# Side-chain swaps in an antibody Fv against a DUF5817 protein

The target is a DUF5817 domain-containing protein from Nitrososphaerota.

Target sequence: MGRLYRIVRCSSCGNLQITSARKRFRCVRCGAVQDVSSVKPLYATEDSRRARMVLAELKSRGRISGFRKPAGMKRG

Starting Fv, numbered sequentially along each chain: VH: EVQLVQSGAEVKKPGESLKISCKGSGYTLTYSLIGWVRQMPGKGLEWMGIINPEFGYTRYSPSFQGQVTISADKSITTAYLQWSSLKASDTAMYYCARLDVDDEHLEILLWGQGTLVTVSS VL: DIVMTQTPLSSPVTLGQPASISCRSSQSLLYSDGTNIFSWLQQRPGQPPRLLIYEGSNRASGVPDRFSGSGAGTDFTLKISRVEAEDVGVYYCMQDFYGTWTFGGGTKVEIK

The two are predicted to dock like this:
Amino acid sequence: MGRLYRIVRCSSCGNLQITSARKRFRCVRCGAVQDVSSVKPLYATEDSRRARMVLAELKSRGRISGFRKPAGMKRG
Amino acid sequence: EVQLVQSGAEVKKPGESLKISCKGSGYTLTYSLIGWVRQMPGKGLEWMGIINPEFGYTRYSPSFQGQVTISADKSITTAYLQWSSLKASDTAMYYCARLDVDDEHLEILLWGQGTLVTVSS
Amino acid sequence: DIVMTQTPLSSPVTLGQPASISCRSSQSLLYSDGTNIFSWLQQRPGQPPRLLIYEGSNRASGVPDRFSGSGAGTDFTLKISRVEAEDVGVYYCMQDFYGTWTFGGGTKVEIK
């Protein structure tokens, strides 16, 4: 039985993460509860390795369009 | 079996540094938030902050921002709480606790056994 | 930020009698899908806290059915229908809805 892995953007802080949740998930950055149905996934796959690769590329500036680090954000 | 095991009790002097640990087993760190909670002798529970150990994202309670450092080493599934200079008022029991970030596990909050830190001259 | 106010501070109870503990949140803990993101914790003497009730009314695994949670939004109640010696301890309400954790001040349940 395969899981569906979605890459989602937190509506509270903008962080990108992978979730396999069906109803609710928490942002790994800010902890806010999110409704899976209220977010549109940027990518979906049944392959967790593929999901991790795509997430890494989405977080990389200049590799996948649409993601930018806000001014003043510190590394780490 | 999922559990959180904390490092042993510490007796320290004011001004010394300290790093205590919370080692997890039986779960995936990617799907975890590890929180640290202080309980001063005879007092209630105080949230200090959280970390996602996979990515190192932290969020601190305003009362503890700048007072402690929360970090993690994902290679050994361990979260840390650290002081650069202990005060007598840091004498307390410290707990770690785990939340799962996916909905089928959101309601589970595991607690470590606690680490007693005593800071006295 | 969010304030969680518990009453009473102390609840001395005769064995076999009921106990009732209230918690009020300064902000609603009701999520848009109708779920309350609210928990009750039990801390027995000398032990770490443990999850007792989650989502306002659901008992955690291994929690006896004499424990029940009710309420919604800002007002929540924990009831113990018949207090037993093993129920002695401090009970905390908790929110983690907004990404921060907030605990109530605690209610000490003790046998009189």

Every structure and outcome here is computed rather than measured, so treat each as a plausible but unverified prediction.

1. I'm tempted to drop light G99L from the panel. Would that mean missing a better binder? Result: No, drop it; predicted binding declines. Light G99, in CDR-L3, only grazes target C30, G31 and A32. With leucine the model finds no reliable pose, which suggests too little room for a large side chain. The starting design remains the incumbent.

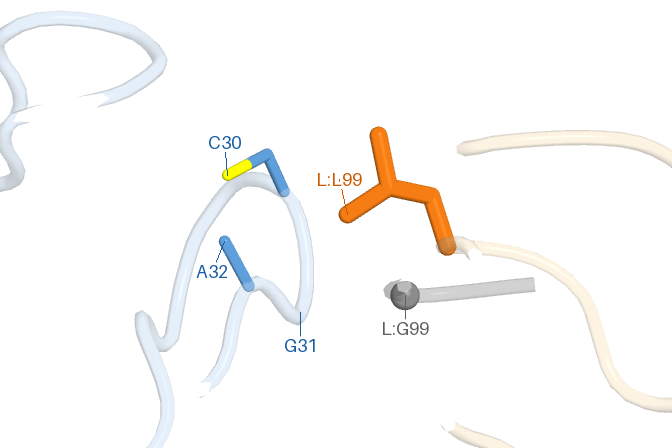
Light G99L beside target C30, G31 and A32, with the old side chain gray, the new one orange and target residues blue. Throughout, dashed lines are the polar contacts of just the one model drawn; the text goes by what most predictions agree on, which may be fewer bonds.

2. Is the heavy V101F mutant predicted to be the better binder here? Result: Yes, predicted better, and it becomes the incumbent. This CDR-H3 position still rests against target R26 and V28, but loses its backbone hydrogen bond to R26 as the pose shifts. Heavy E107 gains a salt bridge to target R26, and heavy H105 meets target R24. The benefit may come from the larger ring, the rearrangement or both.

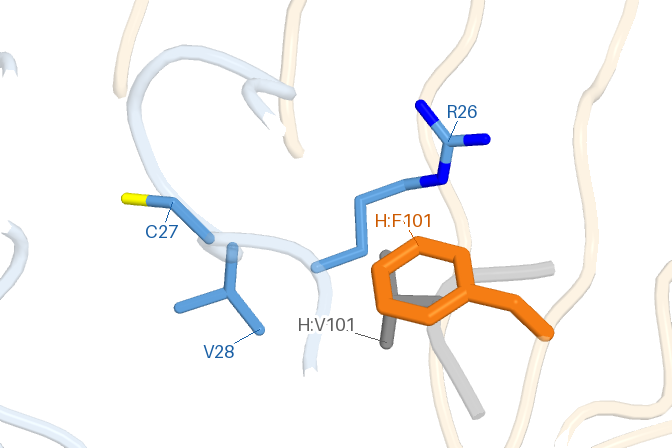
Heavy V101F with target R26, C27 and V28, the old binder laid onto the new pose.

3. Compared with the incumbent, could you tell me if light D96I improves binding? Result: No, predicted binding falls sharply. Light D96, in CDR-L3, holds target R26 through a salt bridge and a backbone hydrogen bond. Isoleucine yields no dependable pose, probably because it puts a branched hydrocarbon where the arginine needs a polar partner.

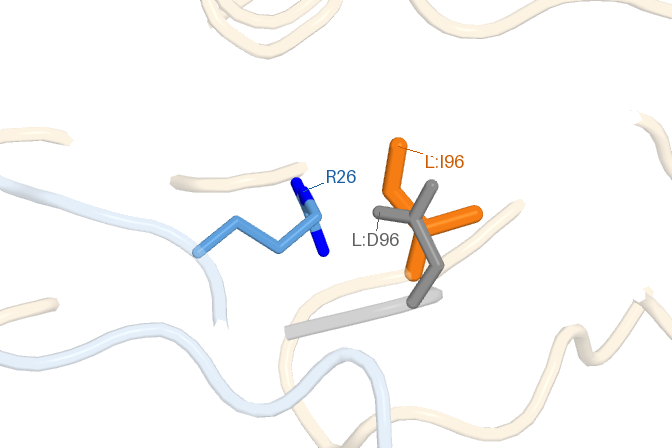
Light D96I beside target R26.

4. Would dropping light D96T mean missing a better binder? Result: No, computed binding declines. Threonine keeps the backbone hydrogen bond to target R26 but trades the salt bridge for a neutral hydrogen bond. The setback is milder than with isoleucine, suggesting that polarity recovers part of what the negative charge provides.

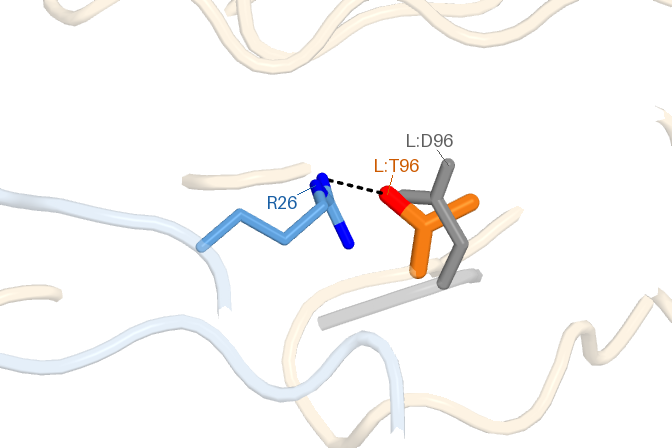
Light D96T beside target R26.

5. Is heavy E107T predicted to be the better binder? Result: No, predicted worse. In CDR-H3, the glutamate's salt bridge to target R26 becomes a hydrogen bond. Heavy L106 picks up contacts with target R24 and R26, but these apparently cannot replace the charge pairing.

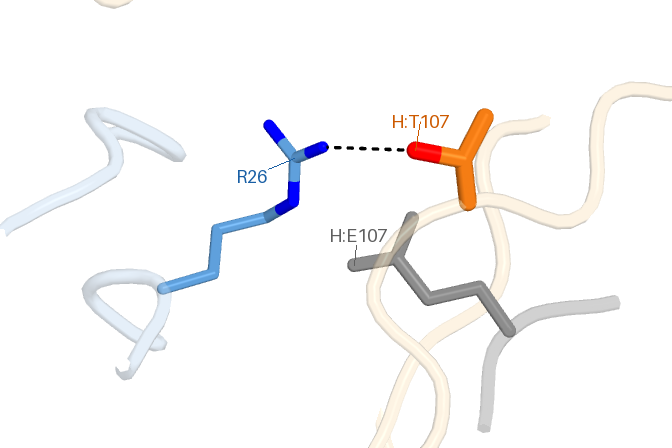
Heavy E107T beside target R26.

6. Against the incumbent, does light G99A improve binding? Result: No, modelled binding is on a par, so glycine stays. Alanine turns a glancing approach into packing against target C30, with no net benefit. Taken with the leucine mutant, this suggests space for a methyl group but not much more.

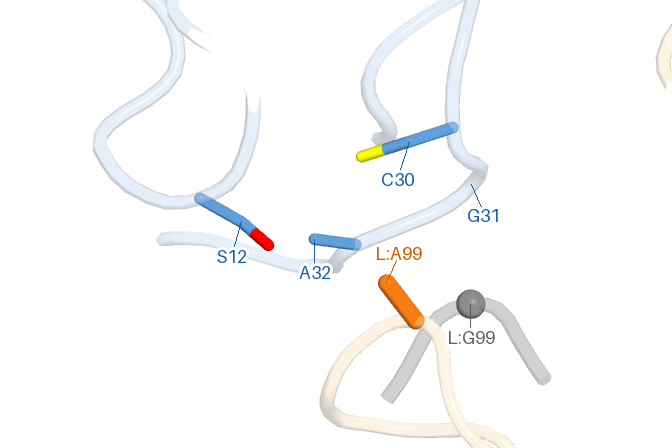
Light G99A with target S12, C30, G31 and A32.

7. I'm tempted to drop heavy D103I. Would I lose a better binder? Result: No, drop it; predicted binding is far worse. Heavy D103, in CDR-H3, hydrogen-bonds to the backbone of target S20. An isoleucine side chain cannot make that bond, which may be why the model cannot place this mutant with confidence.

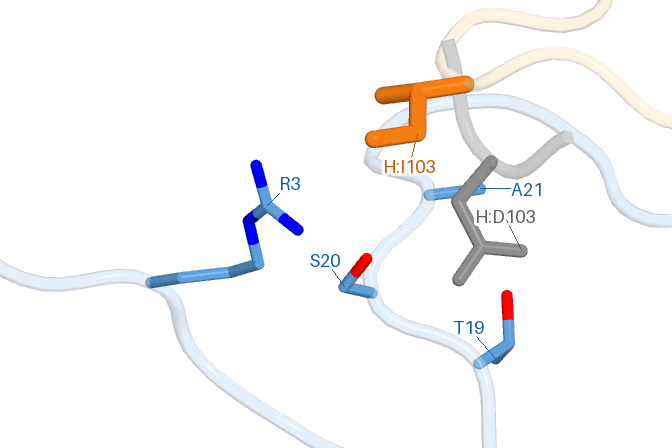
Heavy D103I with target R3, T19, S20 and A21.

8. Is the heavy H105P mutant predicted to bind better? Result: No, predicted much worse. The CDR-H3 histidine lies against target R24, whereas proline leaves no trustworthy pose. Proline restricts the backbone and removes its amide hydrogen, so it may distort the loop.

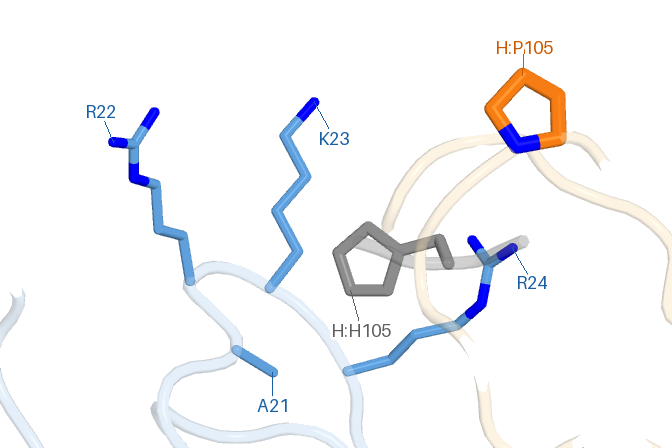
Heavy H105P laid onto the incumbent's pose, with target A21 through R24.

9. Could you tell me if light Y31R binds better than the incumbent? Result: No, computed binding drops steeply. This CDR-L1 tyrosine spreads across target R24, V33, Q34 and D35 and hydrogen-bonds to the Q34 backbone. Arginine gives no convincing pose, perhaps because it brings a positive charge close to target R24.

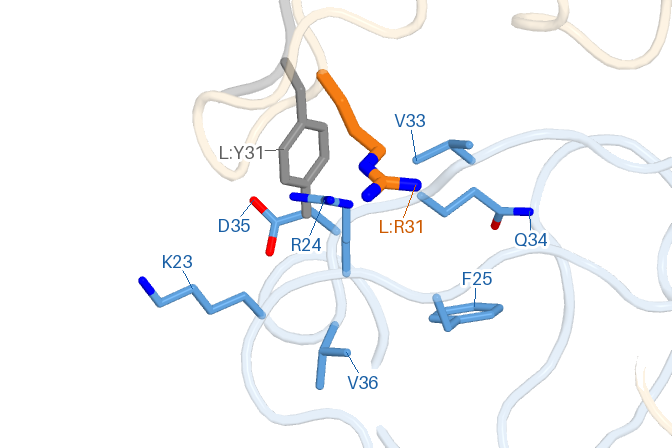
Light Y31R laid onto the incumbent's pose, with target K23 through F25 and V33 through V36.

10. I'm tempted to drop light Y31T + light F97L. Would that mean missing a better binder? Result: Yes, keep it; it is predicted to bind better and becomes the incumbent. Threonine retains only the tyrosine's contact with target R24, while neighboring light S32 reaches target D35. In CDR-L3, leucine preserves the backbone hydrogen bond with target V33 and adds packing against it. A snugger nonpolar fit may help, but neither swap is tested alone, so the credit belongs to the pair.

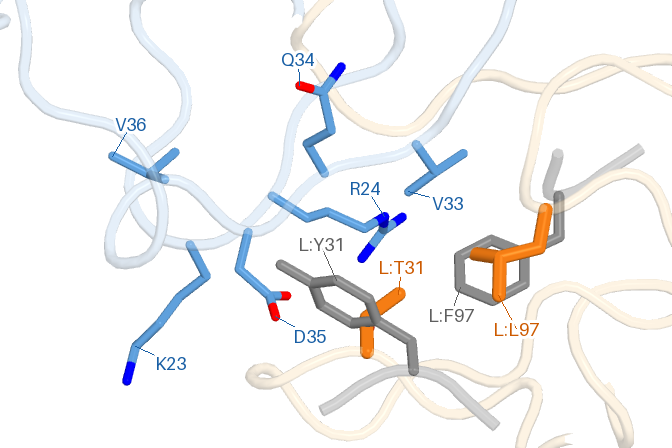
Light Y31T + light F97L with target K23, R24 and V33 through V36.

11. Is heavy N52L predicted to be the better binder here? Result: No, predicted far worse. Heavy N52, in CDR-H2, hydrogen-bonds to the backbone of target V28 and R29. Leucine is similar in size but produces no reliable pose, likely because it leaves those backbone groups without a polar partner.

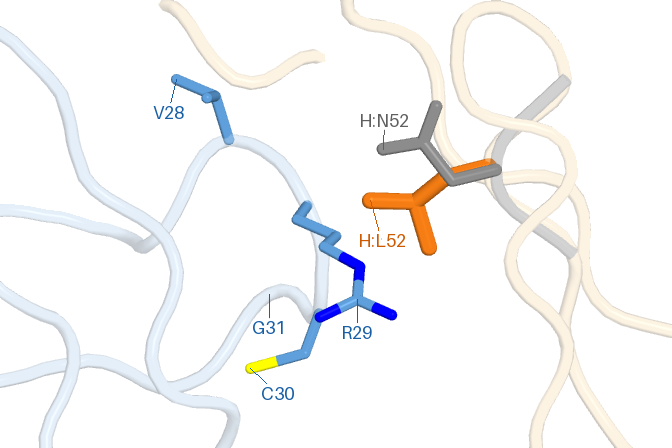
Heavy N52L laid onto the incumbent's pose, with target V28 through G31.

12. Compared with the incumbent, does heavy F55L improve binding? Result: Yes, predicted binding improves, making this the new incumbent. Either side chain at this CDR-H2 position sits against target V28 and R29, so the local contacts do not explain the gain. Elsewhere, heavy N52 lets go of target R29, while heavy D103 and H105 reach target A21 and H105 bonds to the target K23 backbone. The smaller leucine may let CDR-H3 settle closer.

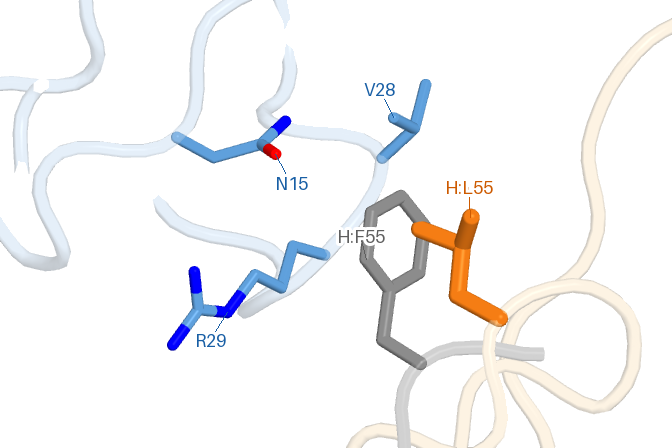
Heavy F55L with target N15, V28 and R29.

13. If I drop heavy H105G + heavy E107N, do I miss a better binder? Result: No, modelled binding declines. Glycine gives up the histidine's packing and hydrogen bonds along target A21, K23 and R24, and only brushes R24. Asparagine reduces the salt bridge with target R26 to a hydrogen bond. That echoes heavy E107T, though either swap could contribute here.

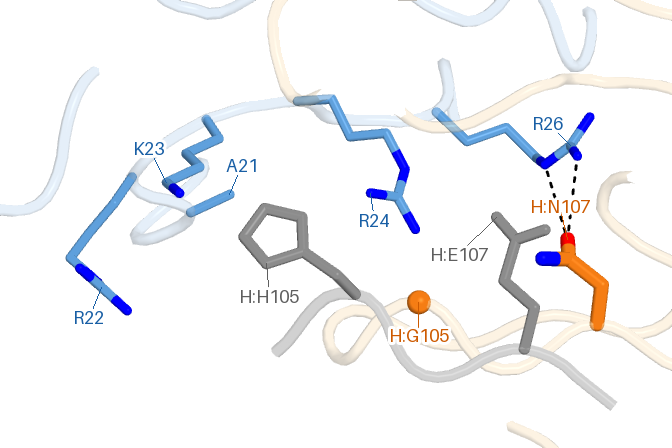
Heavy H105G + heavy E107N with target A21 through R24 and R26.

14. Is the heavy E104P mutant predicted to bind better? Result: No, predicted worse. The CDR-H3 glutamate forms a salt bridge with target R3, while proline makes no lasting contact. Adjacent heavy D103 also loses contacts with target T19 and S20, so both lost charge and altered loop shape may matter.

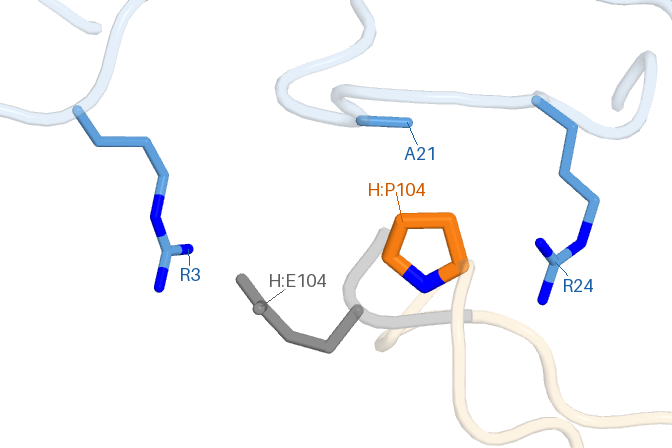
Heavy E104P with target R3, A21 and R24.

15. Could you tell me if heavy Y31L improves on the incumbent? Result: No, predicted binding declines. In CDR-H1, leucine touches target V28 just as tyrosine does, leaving no clear local explanation. The cost may be indirect, since heavy D103 loses a hydrogen bond to target S20 and heavy H105 loses one to the target K23 backbone.

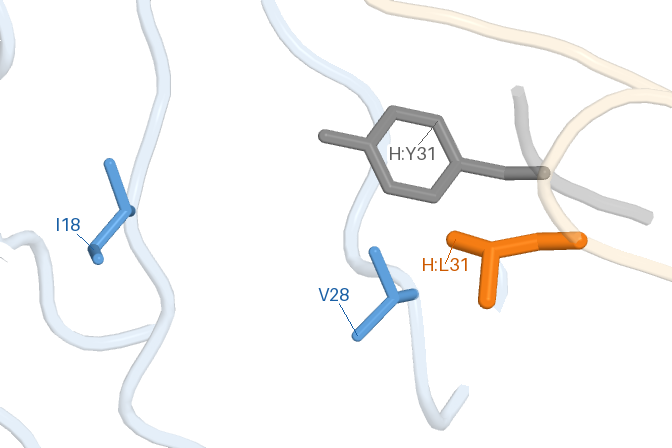
Heavy Y31L with target I18 and V28.

16. I'm tempted to drop heavy Y57F + light T35D. Would I be passing up a better binder? Result: No, drop it; computed binding declines. In CDR-H2, phenylalanine keeps the packing against target R29 and C30 and adds C13. In CDR-L1, aspartate turns a hydrogen bond with target R24 into a salt bridge. Both look favorable, yet heavy L55 loses target V28 and heavy D103 loses target T19. Those losses may outweigh the gains, and neither swap can be singled out.

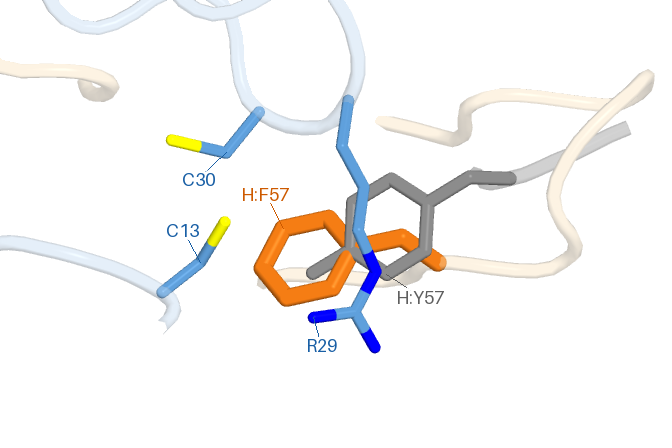
Heavy Y57F with target C13, R29 and C30.

17. Is heavy H105Q predicted to be the better binder? Result: No, predicted comparable, so histidine stays. Glutamine gives up target A21 and K23 but lies against R24 and hydrogen-bonds to both its backbone and its side chain. A polar residue that holds target R24 seems to be enough.

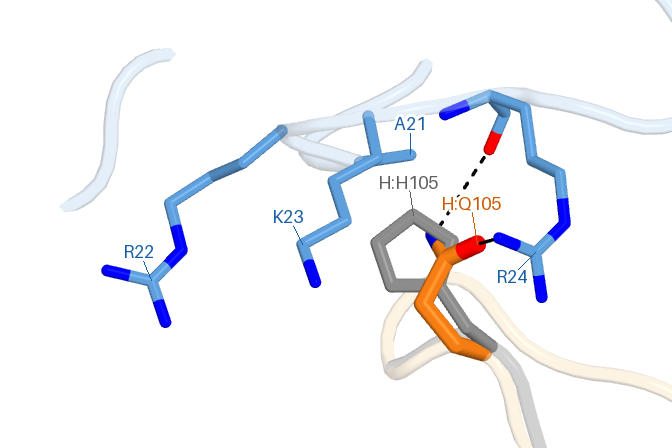
Heavy H105Q with target A21 through R24.

18. Against the incumbent, does heavy D103N improve binding? Result: No, predicted binding declines. Aspartate hydrogen-bonds to target T19 and S20 and nestles against A21, whereas asparagine keeps no stable contact. Their shapes are nearly identical, so this mutant and heavy D103I together point to a need for the carboxylate.

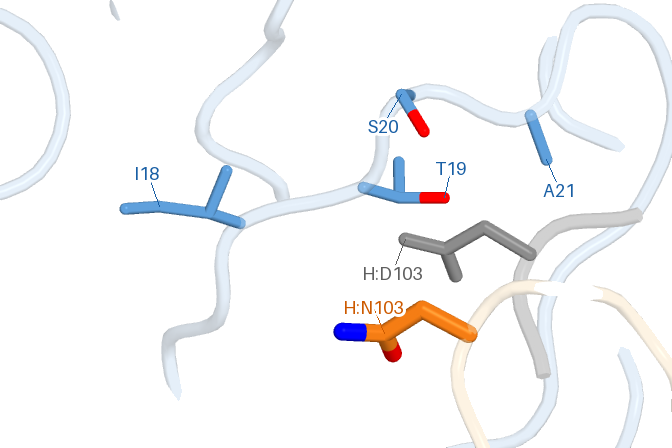
Heavy D103N with target I18 through A21.

The best design overall is mutant 12, carrying heavy F55L + heavy V101F + light Y31T + light F97L. It is predicted to bind far better than the start, with moderate confidence in its modelled interface.

Final sequence: VH: EVQLVQSGAEVKKPGESLKISCKGSGYTLTYSLIGWVRQMPGKGLEWMGIINPELGYTRYSPSFQGQVTISADKSITTAYLQWSSLKASDTAMYYCARLDFDDEHLEILLWGQGTLVTVSS VL: DIVMTQTPLSSPVTLGQPASISCRSSQSLLTSDGTNIFSWLQQRPGQPPRLLIYEGSNRASGVPDRFSGSGAGTDFTLKISRVEAEDVGVYYCMQDLYGTWTFGGGTKVEIK

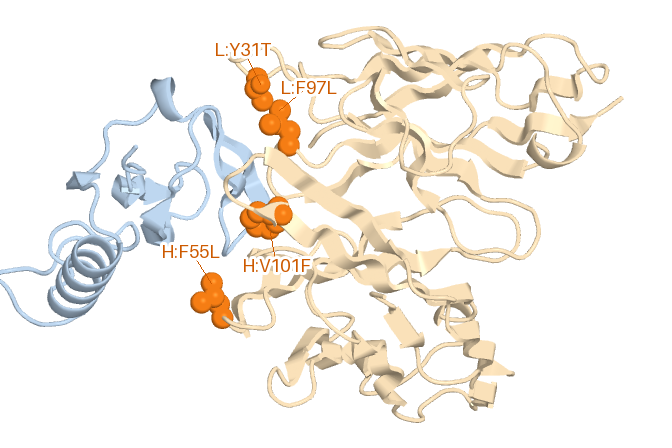
The whole final complex, with the target pale blue, the binder pale orange and side chains that differ from the start as orange spheres.

The predictions favor a binder that meets this target's arginines with acids: light D96 and heavy E107 for target R26, and heavy E104 for target R3. Light D33 and E55 also pair with target R24, though no swap tests them. Hydrogen bonds to the target backbone appear to call for aspartate at heavy 103, asparagine at heavy 52, and histidine or glutamine at heavy 105. Around target V28, the preferred packing comes from phenylalanine at heavy 101, leucine at heavy 55 and tyrosine at heavy 31. Near target V33, light T31 and L97 are favored as a pair.

The predictions argue against neutralizing the tested acids, replacing hydrogen-bonding side chains with hydrocarbons, or placing proline at heavy 104 or 105, arginine at light 31, or bulk at light 99. Judge any added contact by the whole interface, because a local gain can come with losses in another loop.